The target is a zinc-ribbon domain-containing protein from Mucilaginibacter.

Target sequence: METVTPGNANYIITHYMGLLTEPEMIALKHHRHSLKLREMPDSEIRTKIYLRNQWLTDEPEILAQLEEGYVKFILNCAERILKEQPNEVFFNWCPKCGKLARTPQAKQCRFCGYDWHEQATSDSTLR

Starting binder sequence: SLSDEVKSSLRSIAAEQPDPEAAKKVINSFDNKQVDLAAAKLKAEGKLSEDDLNRLGEIIEASDDVLYEYQ

Predicted complex (target, then binder):
Amino acid sequence: METVTPGNANYIITHYMGLLTEPEMIALKHHRHSLKLREMPDSEIRTKIYLRNQWLTDEPEILAQLEEGYVKFILNCAERILKEQPNEVFFNWCPKCGKLARTPQAKQCRFCGYDWHEQATSDSTLR
Amino acid sequence: SLSDEVKSSLRSIAAEQPDPEAAKKVINSFDNKQVDLAAAKLKAEGKLSEDDLNRLGEIIEASDDVLYEYQ
């Protein structure tokens, strides 16, 4: 089982959001929209839209997931996913530097620049 | 669609900004302007229809999608 770090947890949340449970997804959306709401002027209309679209929640059991902070929340989500569905997550480690690529599909490292695209081979060289 | 039109417009404007923080500011300014326009309509007409609320929600959600590209 992979050791879960904040970076690995963020990678899972970003690229494997479909593996979140409904309560986890609602908590994630509530956190993201609450941060934005704090940065915006107060508005009854904005609050109404956020509640209307279910971007915020009042459910105590969902909100309890966030009580220890966002970083702990995403670590908990990632740990659950890796325990219950380990074969659904592909950690795309750079073969050269060992750091996590930006996406599961990347073929070049965002840190060291190493490129692991397979090069097409032409049969013309076999004559 | 309205969402695609909003995203395309905001991505273009944000790409013209000198850095990511400036891009986020113009996206948030657009968002606040849309809320202000809805508030003005409410004051002038006394109500916001379900279509008004649905449209505003779609605009804000599209704006958020672009904003998260810069987070």

All structures and outcomes described here are computed predictions, and none has been tested by experiment.

## Trial 1: A39S/I60V

Modelling A39S/I60V suggests essentially unchanged binding, so the starting design remains the current lead. Binder Ser39, like the alanine it replaces, only grazes the target near Ile45. Binder Val60 still rests against target Trp55, so the smaller branched side chain appears sufficient in this setting.

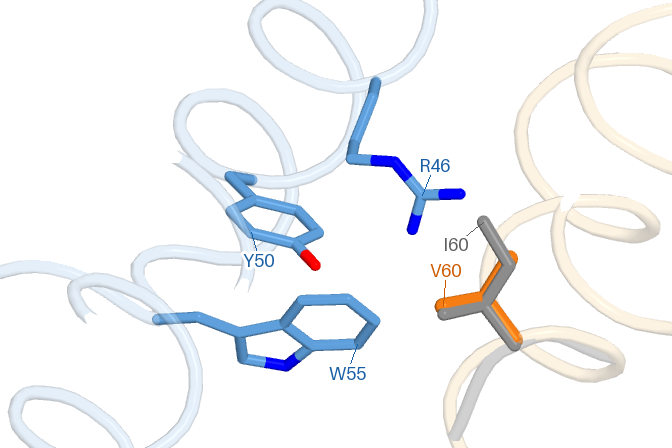
I60V near target Arg46, Tyr50 and Trp55, with the old binder overlaid on the new pose, the old side chain gray, the new one orange and target residues blue. In every panel, a dashed line is a polar contact in that particular model; the text follows the consensus of the predictions, so the two can differ.

## Trial 2: N54D/E61Q

Were the binder to take on N54D/E61Q, the predicted result would be improved binding, and this design becomes the current lead. At binder position 54, a hydrogen bond to target Arg52 becomes a salt bridge, while binder Gln61 lies against target Trp55 as the glutamate did. Binder Tyr68 loses contact with target Arg32. The new charge pair is a plausible source of the gain, but the two swaps are not tested separately.

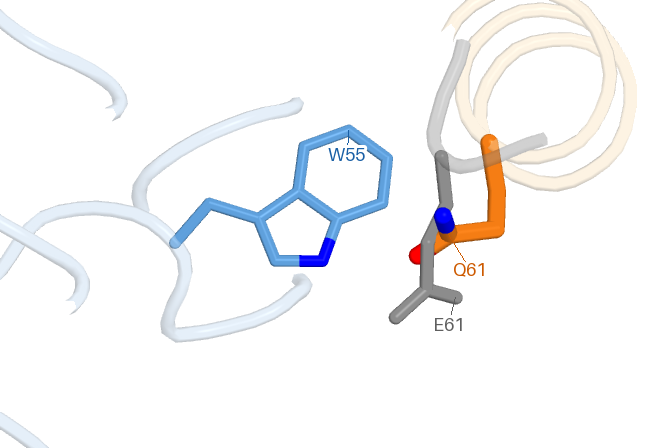
E61Q beside target Trp55.

## Trial 3: I60L/Q61L

For this binder, I60L/Q61L is predicted to hinder binding severely and is not kept. In the current lead, binder Ile60 sits against target Tyr50 and Trp55, and binder Gln61 also meets that tryptophan. The variant cannot be placed reliably, so its contacts are unknown. Hydrophobic character alone seems insufficient for this aromatic patch.

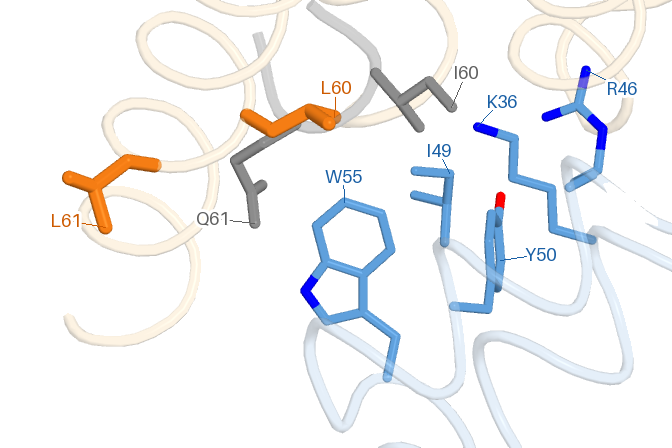
I60L/Q61L overlaid on the earlier design's pose, near target Ile49, Tyr50 and Trp55.

## Trial 4: L53I/D64A

The L53I/D64A mutant looks like a large step backward in predicted binding and is discarded. Binder Leu53 ordinarily nestles against target Ile49 and Arg52, while binder Asp64 forms a salt bridge with target Lys36. Isoleucine branches closer to the backbone, and alanine cannot pair with lysine. Without a trustworthy model of the complex, either swap could be responsible.

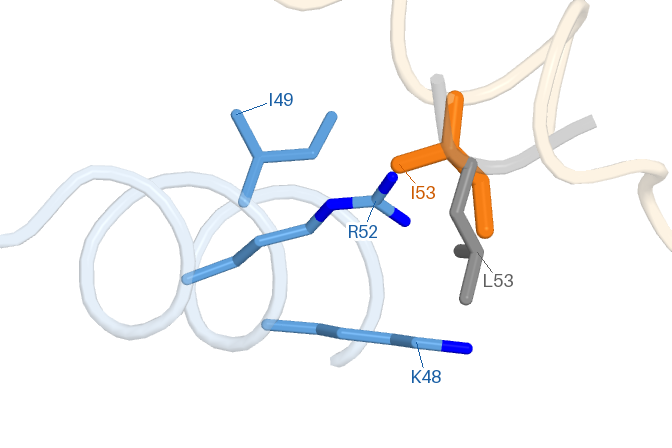
L53I beside target Lys48, Ile49 and Arg52.

## Trial 5: L56W

Relative to the current lead, L56W makes the design a poorer predicted binder and is rejected. Binder Leu56 presses against target Ile49, which the tryptophan only brushes. Binder Leu53 also loses that residue, and binder Val35 and Ala38 separate from target Ile45. The bulky ring probably disturbs the fit along these target isoleucines.

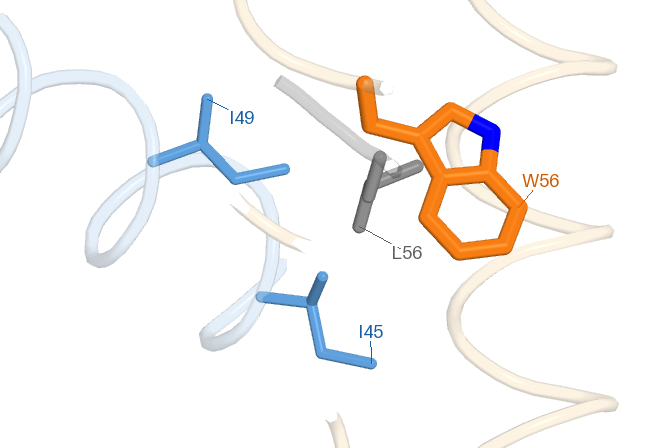
L56W beside target Ile45 and Ile49.

## Trial 6: D31A

D31A is expected to be neutral for binding, and the current lead stands. Alanine gives up binder Asp31's salt bridges to target Lys36 and Arg46 and its contact with target Met40. Nearby, binder Asn28 gains a hydrogen bond to the target Lys36 backbone, and binder Asn32 moves its hydrogen bond from target Arg46 to Tyr50. These adjustments may offset the loss.

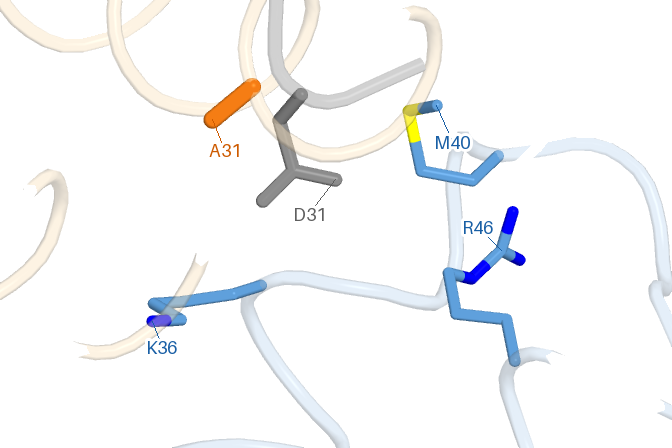
D31A beside target Lys36, Met40 and Arg46.

## Trial 7: D31Y/N32D/L53V

Modelling D31Y/N32D/L53V suggests much poorer binding, and the swaps are dropped. They remove the carboxylate paired with target Lys36 and Arg46, put a charge where binder Asn32 hydrogen-bonds to that arginine, and shorten the side chain facing target Ile49. No dependable complex emerges, so contacts cannot show which change matters.

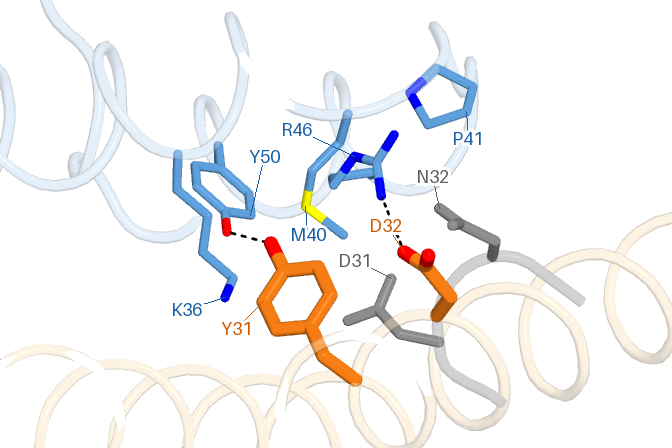
D31Y/N32D near target Lys36, Met40, Pro41 and Arg46.

## Trial 8: A39L/I60K

Were the binder to adopt A39L/I60K, the predicted result would be a large loss of binding, so neither swap is kept. The variant's placement is uncertain. Leucine adds bulk where binder Ala39 skims target Ile45, while lysine brings positive charge to target Tyr50 and Trp55, near target Lys36 and Arg46. Crowding and repulsion are both possible causes.

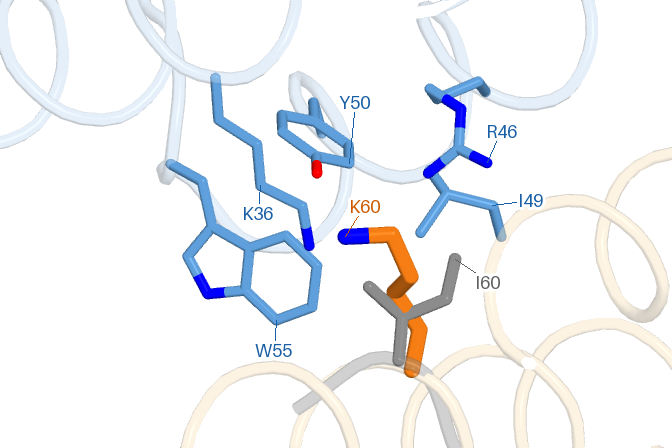
I60K overlaid on the earlier design's pose, near target Lys36, Arg46, Tyr50 and Trp55.

## Trial 9: L53H

For this binder, L53H greatly hinders predicted binding and is set aside. Histidine stays against target Arg52 and hydrogen-bonds to it, but lacks the leucine's contact with target Ile49. Binder Glu50 also loses its salt bridge and backbone hydrogen bond to that arginine. This isolated swap suggests that a new polar contact cannot replace leucine's nonpolar fit.

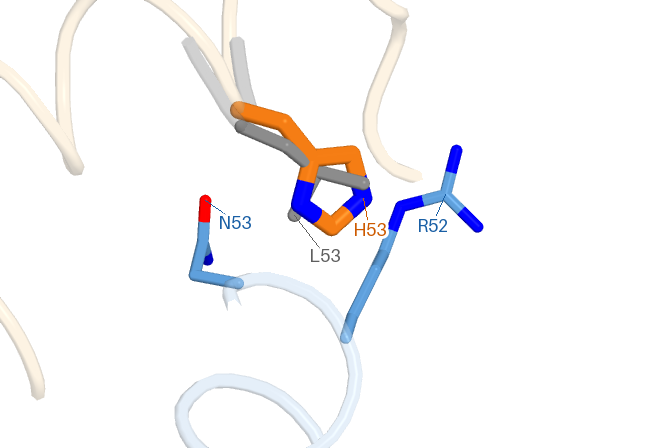
L53H near target Arg52 and Asn53, with the old binder overlaid on the new pose.

## Trial 10: N28G/L53T

The N28G/L53T mutant looks like a major setback for predicted binding and is not retained. No reliable bound arrangement is found. Binder Asn28 makes only glancing contact with target Met40, but glycine may loosen its helix. Threonine is shorter and more polar than binder Leu53 and may cover target Ile49 poorly, consistent with the earlier losses involving this position.

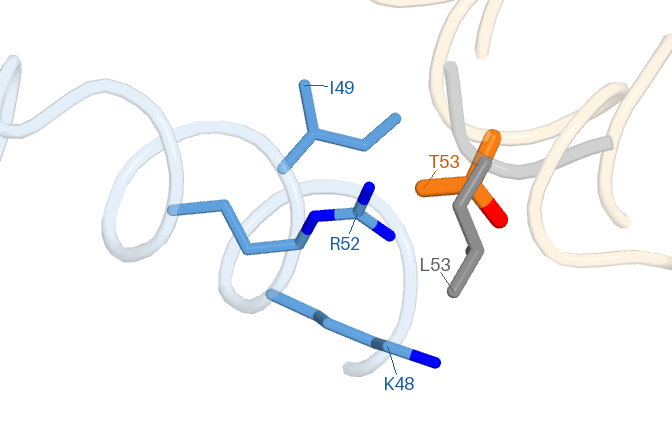
L53T beside target Lys48, Ile49 and Arg52.

## Trial 11: G57W/I60T/Q61M

Relative to the current lead, G57W/I60T/Q61M gives a far poorer predicted binder and is discarded. Binder Gly57 lies just within reach of target Ile49, Asn53 and Trp55, where a tryptophan may not fit. The other swaps alter the residues covering target Tyr50 and Trp55. The modelled complex is too uncertain to separate these effects.

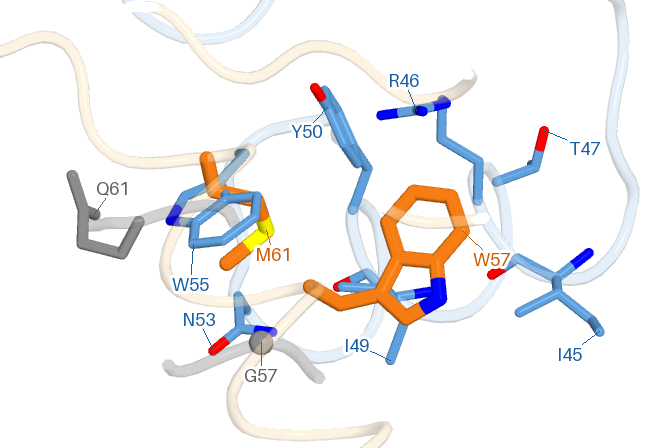
G57W/Q61M overlaid on the earlier design's pose, near target Ile49, Tyr50, Asn53 and Trp55.

## Trial 12: I60V/Q61M

I60V/Q61M is expected to be highly detrimental to binding, leaving the current lead in place. Both original side chains contact target Trp55, and the variant has no credible placement. Because I60V is tolerated in trial 1, suspicion falls on methionine or on the combination, although that earlier trial uses a different background.

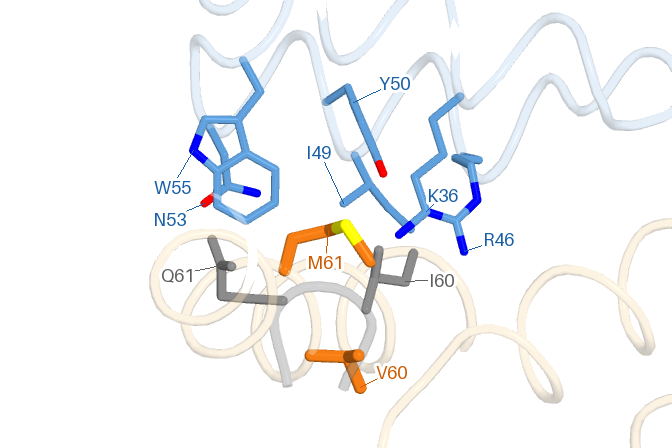
I60V/Q61M near target Ile49, Tyr50, Asn53 and Trp55.

## Trial 13: I60Q

Modelling I60Q suggests little change in binding, and the swap is not adopted. Glutamine preserves the isoleucine's contacts with target Tyr50 and Trp55 and adds a hydrogen bond to the tyrosine, as does binder Asp64. Binder Val35 meanwhile loses target Ile45. Position 60 apparently accepts a neutral polar side chain that still covers the rings.

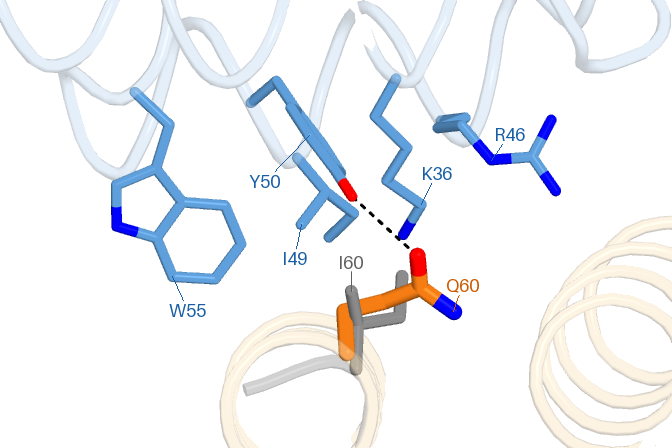
I60Q near target Lys36, Tyr50 and Trp55.

## Trial 14: N28D/G57L

Were the binder to take on N28D/G57L, predicted binding would fall sharply, so the pair is rejected. Aspartate introduces charge beside nonpolar target Met40, and leucine adds bulk where binder Gly57 approaches target Ile49, Asn53 and Trp55. Crowding would fit trial 11 as well, but neither trial isolates position 57 or yields a dependable complex.

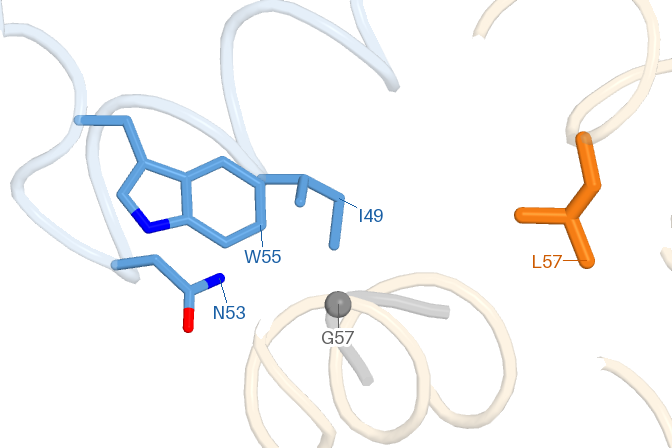
G57L overlaid on the earlier design's pose, near target Ile49, Asn53 and Trp55.

## Trial 15: D31A/D54E

For this binder, D31A/D54E is predicted to hinder binding and is dropped. Binder Ala31 again makes no lasting contact, and binder Glu54 scarcely meets target Arg52, with which the aspartate forms a salt bridge. Since D31A alone is neutral, D54E is the likelier cause, suggesting that length matters here as well as charge.

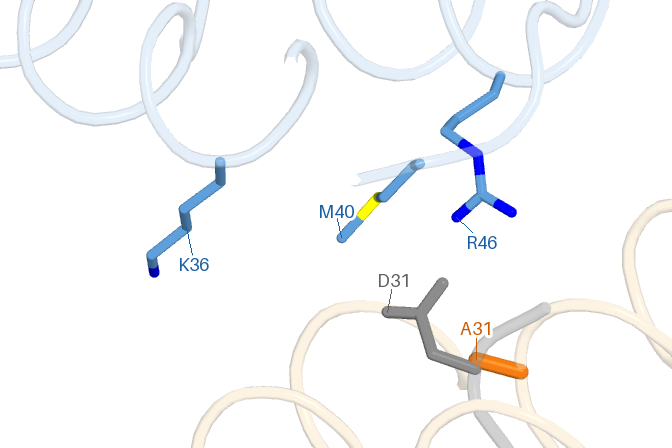
D31A near target Lys36, Met40 and Arg46.

## Trial 16: V35I/G57A/D64E

The V35I/G57A/D64E mutant looks level with the current lead in predicted binding and is not carried forward. Binder Ile35 keeps the valine's contact with target Arg46 but loses target Ile45, while binder Ala57 settles against target Ile49. Binder Glu64 retains the salt bridge to target Lys36 and adds hydrogen bonds to target His33 and Tyr50. Gains and losses may cancel, or each may be small.

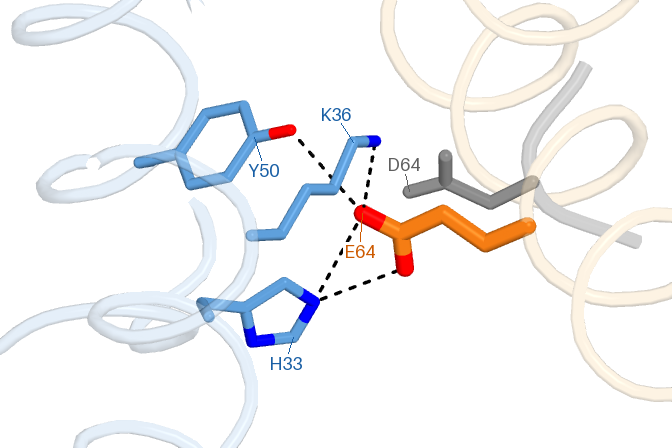
D64E beside target His33, Lys36 and Tyr50.

## Trial 17: N28L/D31E/D64E

Relative to the current lead, N28L/D31E/D64E gives a better predicted binder, and all three swaps are kept. Binder Leu28 lies snugly against target Met40, which the asparagine only grazes. Binder Glu31 preserves the salt bridges to target Lys36 and Arg46 and now hydrogen-bonds to target Tyr50. Binder Glu64 still pairs with target Lys36, adding a hydrogen bond to target His33 and contact with target Trp55. Longer acids and a nonpolar partner for methionine may both help, although no swap can be credited individually.

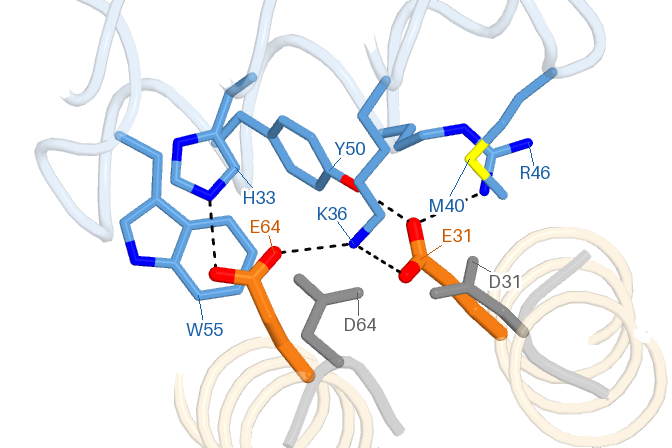
D31E/D64E near target His33, Lys36, Arg46, Tyr50 and Trp55.

## Trial 18: D65E

D65E is expected to benefit binding and joins the current lead. Neither aspartate nor glutamate at binder position 65 makes a persistent target contact. Elsewhere, binder Ile60 shifts from target Ile49 to Tyr50, and binder Glu31 and Glu64 lose some aromatic packing. The contacts do not explain the gain, though glutamate's greater preference for helices may contribute.

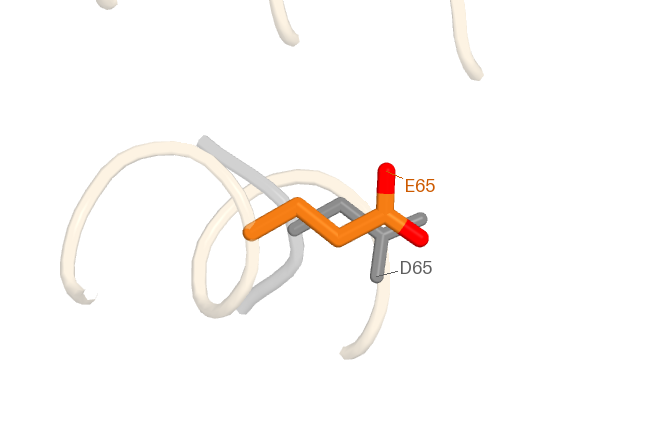
D65E, with no target residue close enough to be drawn.

## Final design

The best design overall carries N28L/D31E/N54D/E61Q/D64E/D65E, from trials 2, 17 and 18. It is predicted to bind far better than the starting design, and its interface is modelled with confidence.

Final binder sequence: SLSDEVKSSLRSIAAEQPDPEAAKKVILSFENKQVDLAAAKLKAEGKLSEDDLDRLGEIIQASEEVLYEYQ

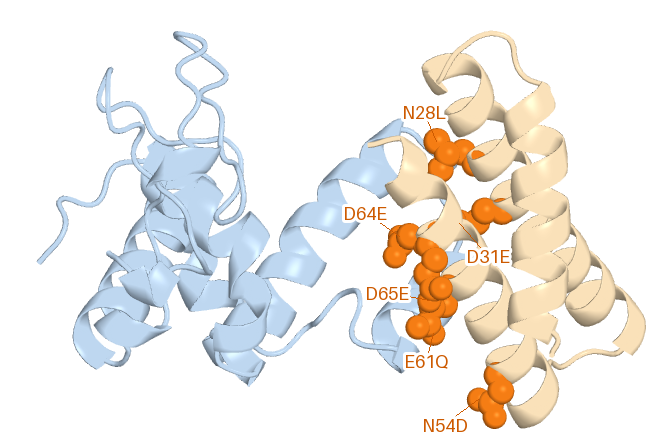
The final complex, with the target pale blue, the binder pale orange and side chains that differ from the start shown as orange spheres.

## What the predictions favor

The predictions favor a closely fitted nonpolar center flanked by acidic side chains. Binder Leu53 and Leu56 cover target Ile49, while binder Ala38, Leu42 and Leu48 meet target Ile45. Leucine is preferred at positions 53 and 56 over every alternative tried, although only L53H and L56W are tested alone.

On one flank, binder Glu50 and Asp54 pair with target Arg52, and aspartate appears to suit position 54 better than glutamate. On the other, binder Glu31 pairs with target Lys36 and Arg46, binder Glu64 engages target Lys36 and His33, and binder Leu28 covers target Met40. These three binder residues are favored as a set. Target Tyr50 and Trp55 accept isoleucine or glutamine at binder position 60, alongside a polar residue such as glutamine at 61. Glutamate is preferred to aspartate at binder position 65 despite making no steady contact.

The predictions argue against replacing binder Leu53 or placing tryptophan at position 56. On the weaker evidence of combined swaps, they also disfavor large side chains at binder position 57, lysine at 60, leucine or methionine at 61, and removal of the acid at 64.